# Designing a minibinder for the potassium binding protein Kbp

The binder covers a patch of bacterial Kbp where short helical stretches meet loops. Lysines and aspartates surround a serine, a tyrosine and several exposed backbone groups, making the surface largely polar. The binder, a helical protein of 94 residues, faces it mainly with its first helix.

Target sequence: MSNEEGIAGGAGMEGAAGGAGKTERTYVVQSGDTLSKIAKQYYGDANKYMDIFNANKDKLSDPDKIQVGQELIIP

Starting binder: NLPATEEQKKKAEEVLKSIRQMARNLADPFEDKAAKAKTKKELKRIYNEFEREFDDRFEKKIKENGLDSPLFANELNSFKLIMGRIYDAYSKLQ

Co-folded model of the target and the binder:
Amino acid sequence: MSNEEGIAGGAGMEGAAGGAGKTERTYVVQSGDTLSKIAKQYYGDANKYMDIFNANKDKLSDPDKIQVGQELIIP
Amino acid sequence: NLPATEEQKKKAEEVLKSIRQMARNLADPFEDKAAKAKTKKELKRIYNEFEREFDDRFEKKIKENGLDSPLFANELNSFKLIMGRIYDAYSKLQ
Repeated sequence: MSNEEGIAGGAGMEGAAGGAGKTERTYVVQSGDTLSKIAKQYYGDANKYMDIFNANKDKLSDPDKIQVGQELIIP
Repeated sequence: NLPATEEQKKKAEEVLKSIRQMARNLADPFEDKAAKAKTKKELKRIYNEFEREFDDRFEKKIKENGLDSPLFANELNSFKLIMGRIYDAYSKLQ
């Protein structure tokens, strides 16, 4: 049905091949994002949203409170 | 008109935004699990788990922010109904 939000907002990760010394990849939160949606985009598995939260606990106190413009480490 | 302080109304709005994110953070993993379910028994368990987890976390967020005041009961009920409708709509996709 039409609520299959699979690719909307996609991971425009081009060029920057991760392997350049420091290999932490990051993602800037877009409108409508949640950690589970971001986890689905990067891992294909929304359950991994807690992995993103745990990698950003210095910046995030609550996995349910991300904001547009925040830069998150994607482990 | 129920007399709610300005502080209580602002906190309620902030918590509602957080609860919307929580609902998606819970629904998306359950959606993935439901897509993998092989039996109706397994699917029923996934739905029951989602509903229980939402209720527990909703109450936790309300309690942590002092929102169990009767002044906000209607707003909380409306939000719970919306979450229930989202859950019900998802279950109808099977």

Every structure and binding effect described here is computed rather than measured. Each step mutates the parent sequence, meaning the best design so far. Mutated residues always belong to the binder.

## Step 1

Which way do Ser18 to Ala and Lys33 to Asn shift affinity?

Prediction: Upward; affinity likely rises. Both positions lie in helix 1. Ala18 rests against the target's Lys65, as serine did. Lys33 only grazed the target's Asn47, whereas the shorter Asn33 hydrogen-bonds to it. That bond may explain the gain, though alanine also favors helices. Both mutations enter the parent sequence.

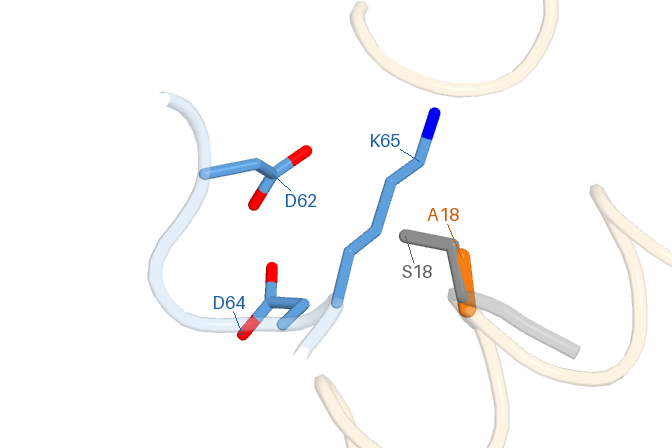
Ser18 to Ala near Asp62, Asp64 and Lys65, with the old side chain gray, the new one orange and target residues blue. The close-ups each come from a single predicted structure, whose polar contacts are dashed; the text counts only contacts that most of the models share.

## Step 2

With Pro29 to Tyr and Asp32 to Glu, does the binder hold Kbp more or less avidly?

Prediction: Far less avidly. In the parent's first helix, Pro29 nestles against the target's Ala46, Asn47 and Tyr49, while Asp32 pairs with its Lys40 and bonds to the Ala46 backbone. The variant cannot be placed reliably, perhaps because tyrosine is too bulky there.

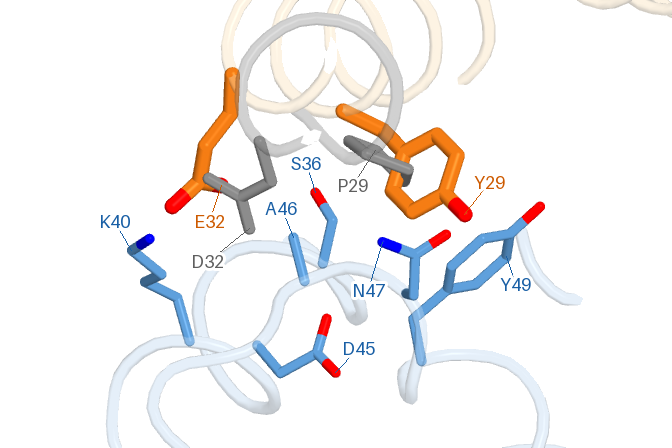
Pro29 to Tyr and Asp32 to Glu near the target's Lys40, Ala46, Asn47 and Tyr49.

## Step 3

Briefly: what do Met22 to His, Asp28 to Met and Asn33 to Asp do to binding?

Prediction: They impair it severely. The original helix 1 residues meet the target's Asp64, Ser36 and Asn47, respectively. No dependable bound structure emerges, but methionine could hardly replace Asp28's hydrogen bond to Ser36.

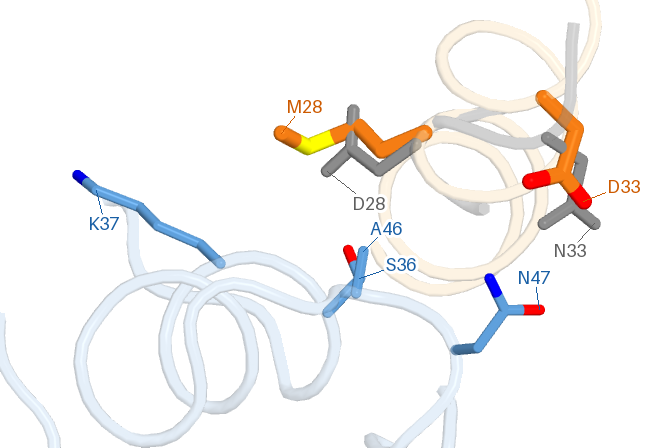
Asp28 to Met and Asn33 to Asp near the target's Ser36, Lys37 and Asn47.

## Step 4

If Arg24 to Glu and Asn33 to His are the only differences from the parent sequence, does binding stay the same?

Prediction: No, it falls sharply. Glu24, in helix 1, keeps arginine's contacts with the target's Thr34 and Ser36 and adds a salt bridge to Lys37. His33 touches the target's Asn47 but loses the hydrogen bond. That loss may matter, though the contacts hardly explain so large a drop.

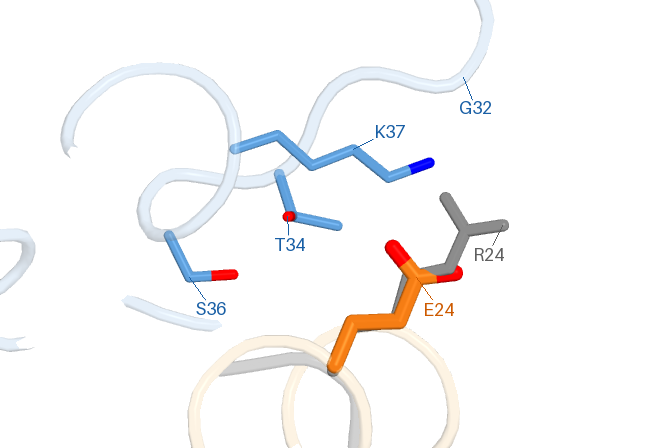
Arg24 to Glu near the target's Thr34, Ser36 and Lys37.

## Step 5

Where does a variant with Asn25 to Asp, Pro29 to Arg and Asn33 to His land relative to the parent sequence?

Prediction: Far below it. Asn25, central to helix 1's binding face, hydrogen-bonds to the target's Ser36 and Asp64 and to the backbone of Leu35, Ser36 and Pro63. The variant's placement is uncertain. Aspartate lacks the amide's donor hydrogens and may repel Asp64, although the other mutations could also contribute.

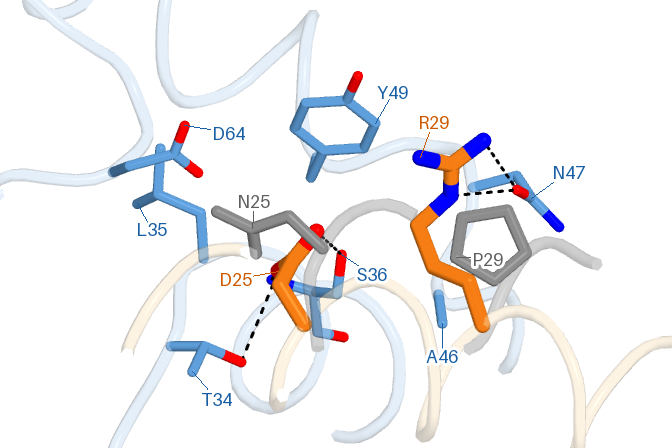
Asn25 to Asp and Pro29 to Arg near the target's Ser36, Asn47, Tyr49 and Asp64.

## Step 6

In which direction do Leu26 to Met and Asp32 to Asn move affinity?

Prediction: Steeply downward. Leu26, in helix 1, only brushes the target's Tyr49, while Asp32 forms a salt bridge with its Lys40. Neutral asparagine would give up that bridge, a possible cause, but the variant yields no trustworthy complex.

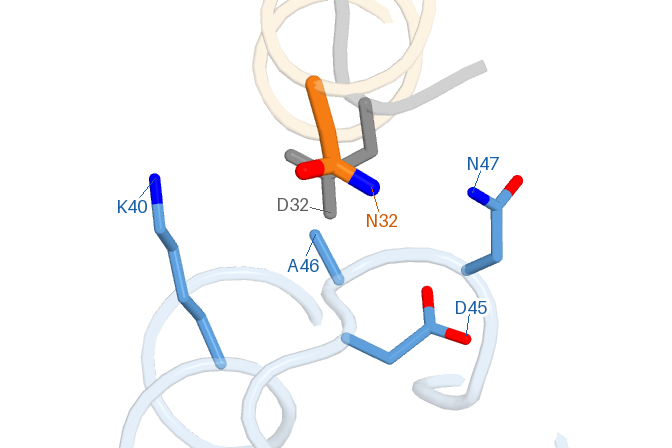
Asp32 to Asn near the target's Lys40, Asp45 and Ala46.

## Step 7

Is binding tighter or looser with Gln21 to Thr and Asp32 to Pro?

Prediction: Much looser. Thr21, in helix 1, still touches the target's Thr34 and Asp64 but lacks glutamine's bond to the Ile66 backbone, presumably for want of reach. Pro32 loses the Lys40 bridge and the Ala46 bond, and may distort the helix.

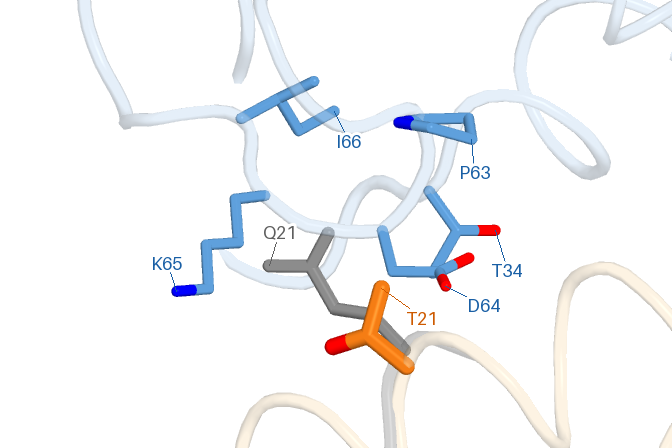
Gln21 to Thr near the target's Thr34, Asp64 and Ile66.

## Step 8

In short, how do Asn25 to Ile and Asp32 to Thr affect binding?

Prediction: They impair it greatly. No reliable arrangement is found. Isoleucine's side chain cannot supply Asn25's hydrogen bonds, and threonine has no charge to offer the target's Lys40, so helix 1 plausibly loses both anchors.

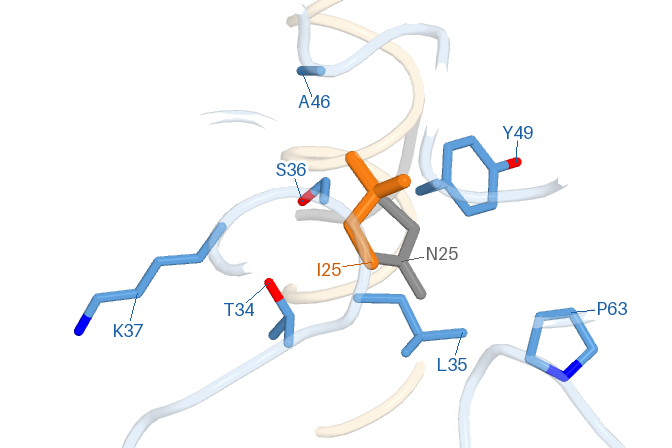
Asn25 to Ile near the target's Leu35, Ser36, Tyr49 and Pro63.

## Step 9

Does binding remain the same with Asp32 to Glu, Glu51 to Leu and Lys61 to Arg?

Prediction: No, it increases. Glu32 keeps the bond to the target's Ala46 backbone and lies against Asp45 and Ala46, though the Lys40 bridge is absent from this model. In helix 2, Arg61 retains lysine's bridges to the target's Asp62 and Asp64 while nearing the like-charged Lys65. Position 51 makes no lasting contact before or after.

These contacts single out no cause, but Glu32's acceptance here points to Tyr29 as the likelier problem in step 2. All three mutations are carried forward.

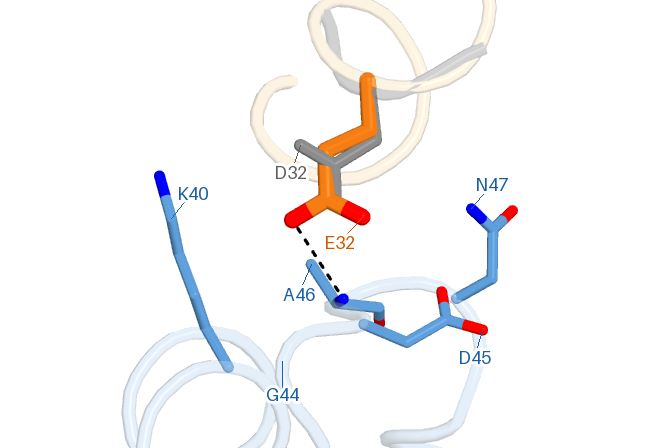
Asp32 to Glu near the target's Lys40, Asp45 and Ala46.

## Step 10

Where do Asn25 to Ile and Pro29 to Val place the variant against the parent sequence?

Prediction: Below it. Ile25 leans on the target's Thr34, Ser36 and Tyr49 without any of asparagine's hydrogen bonds, and the binder's Arg24 loses its backbone bond to Ser36. Val29 preserves proline's contacts, making position 25 the likelier cause.

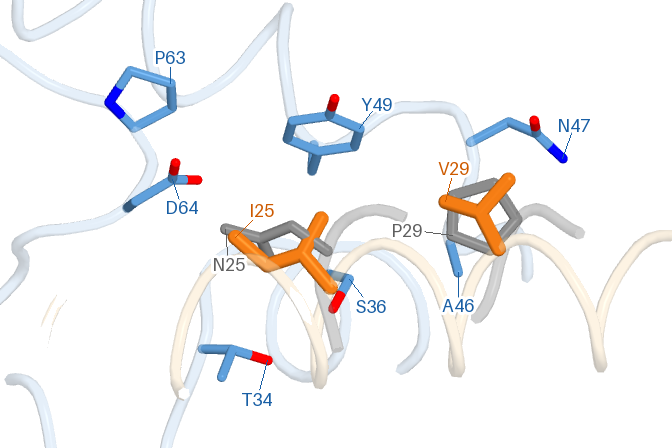
Asn25 to Ile and Pro29 to Val near the target's Ser36, Asn47 and Tyr49.

## Step 11

Which way does affinity go with Asn25 to Ile and Gly66 to Pro?

Prediction: Sharply downward. The complex cannot be modelled with confidence. Isoleucine again removes the central amide. Gly66 sits in a binder loop with no stable target contact, where rigid proline might strain the fold.

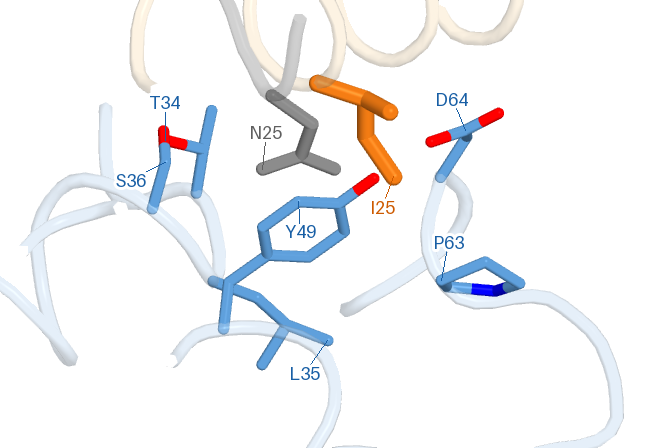
Asn25 to Ile near the target's Ser36, Tyr49 and Asp64.

## Step 12

Does a variant with Arg24 to Ser and Pro29 to Val bind less or more avidly?

Prediction: More avidly. Arg24 lay near the target's like-charged Lys37. Ser24 removes that repulsion and hydrogen-bonds to Lys37 and Thr34, plausibly driving the gain. Val29 covers the same patch as proline. Elsewhere in helix 1, Asn25 settles against the target's Ser36 and Glu32 slips off Ala46. Both mutations join the parent sequence.

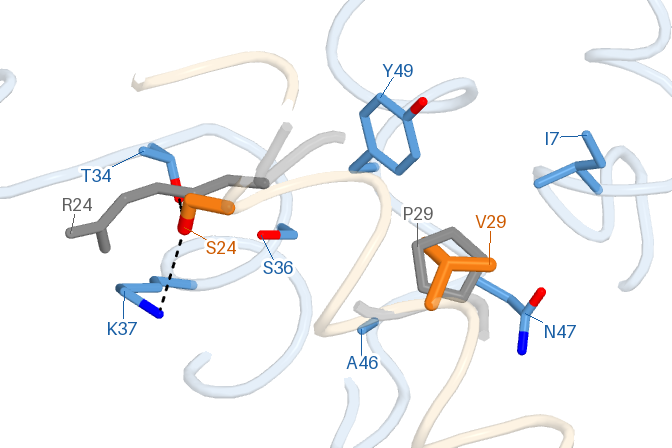
Arg24 to Ser and Pro29 to Val near the target's Thr34, Lys37, Asn47 and Tyr49.

## Step 13

Briefly: what is the effect of Lys41 to Ala and Asp88 to Arg?

Prediction: Essentially none. These positions, in helices 2 and 3, make no persistent target contact before or after, which probably explains the tolerance. The parent sequence stands.

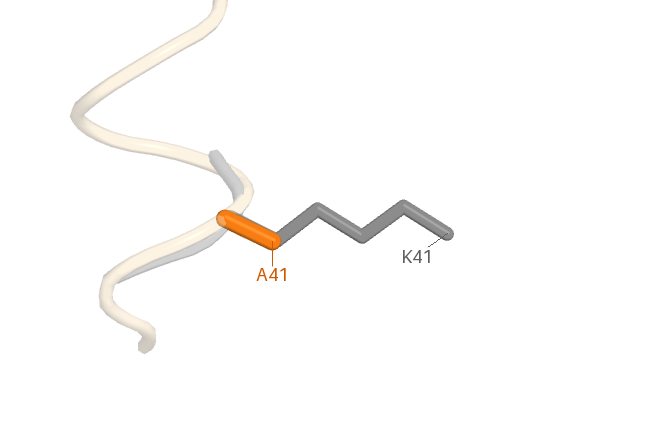
Lys41 to Ala, with no target residue close enough to be drawn.

## Step 14

If only Ala18 to Glu and Val29 to Asn differ from the parent sequence, is binding unchanged?

Prediction: No, it decreases greatly. Ala18 rests on the target's Lys65, and Val29 on Ala46, Asn47 and Tyr49. The variant has no convincing placement. Polar asparagine may suit valine's patch poorly, or glutamate may crowd alanine's site.

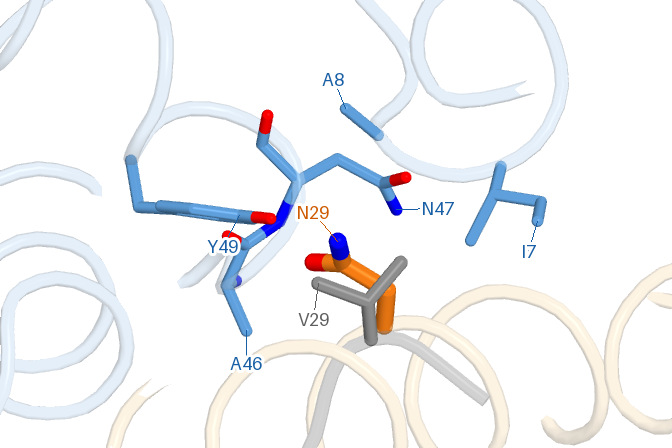
Val29 to Asn near the target's Ala46, Asn47 and Tyr49.

## Step 15

Where does a variant with Met22 to Ile and Glu32 to Arg stand?

Prediction: Far below the parent sequence. There, Met22 touches the target's Asp64 and Glu32 bridges to its Lys40. The variant's position is unresolved. Arginine would turn that attraction into repulsion, and branched isoleucine may also fit poorly.

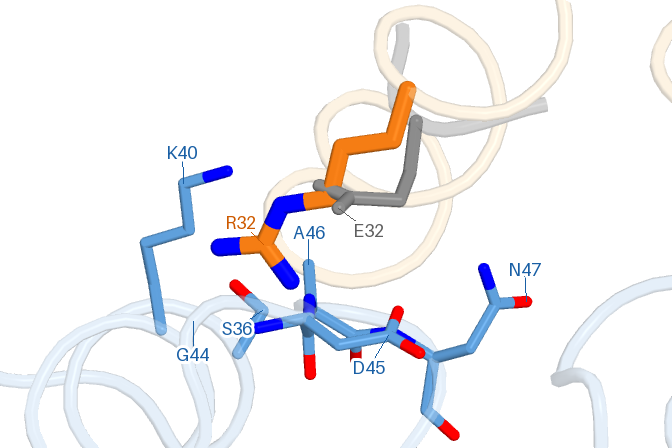
Glu32 to Arg near the target's Lys40 and Asp45.

## Step 16

In which direction do Gln21 to Asp, Asp28 to Ala and Arg61 to Lys shift affinity?

Prediction: Strongly downward. In the parent, Gln21 bonds to the target's Lys65 and Ile66 backbone, and Asp28 engages its Ser36 and Lys37. No credible complex emerges. Lys61 has bridged the target's Asp62 and Asp64 before, so the shortened helix 1 side chains are the likelier causes.

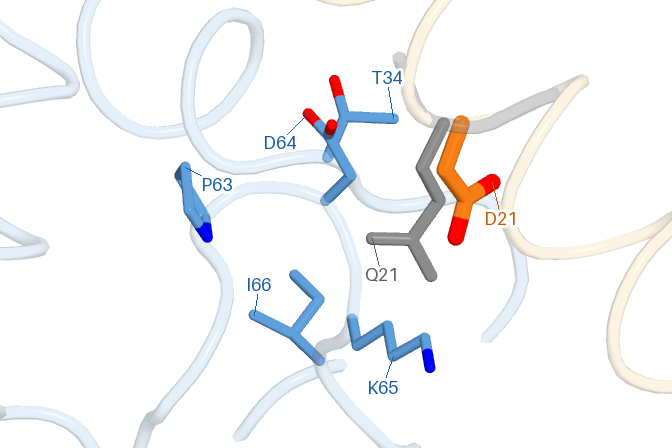
Gln21 to Asp near the target's Asp64, Lys65 and Ile66.

## What Kbp asks of a binder

The best design comes from step 12 and carries Ala18, Ser24, Val29, Glu32, Asn33, Leu51 and Arg61. It is predicted to bind far better than the starting binder, with a confidently modelled interface.

Final binder: NLPATEEQKKKAEEVLKAIRQMASNLADVFEENAAKAKTKKELKRIYNEFLREFDDRFEKRIKENGLDSPLFANELNSFKLIMGRIYDAYSKLQ

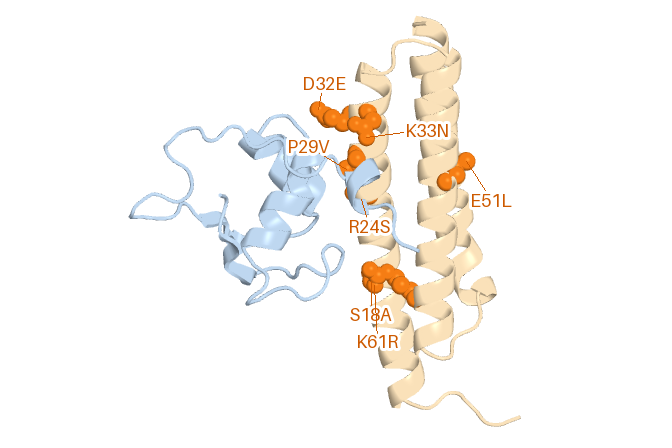
The final complex, with the target pale blue, the binder pale orange and side chains that differ from the start as orange spheres.

No mutation was tested alone, so individual preferences remain inferences. The predictions favor a row of amides along helix 1: Gln21 for the target's Lys65 and Ile66 backbone, Asn25 for Ser36, Pro63 and Asp64, and Asn33 for Asn47. They favor small, polar Ser24 beside the target's Thr34 and Lys37, and acids at binder positions 28 and 32 facing Lys37 and Lys40.

Nonpolar contact comes from Ala18, Met22 and a compact valine or proline at 29. From helix 2, Arg57 and Arg61 supply positive charge to the target's loop bearing Asp62 and Asp64.

The predictions argue against replacing Asn25, shortening Gln21, removing either acid, or putting a bulky or polar side chain at 29.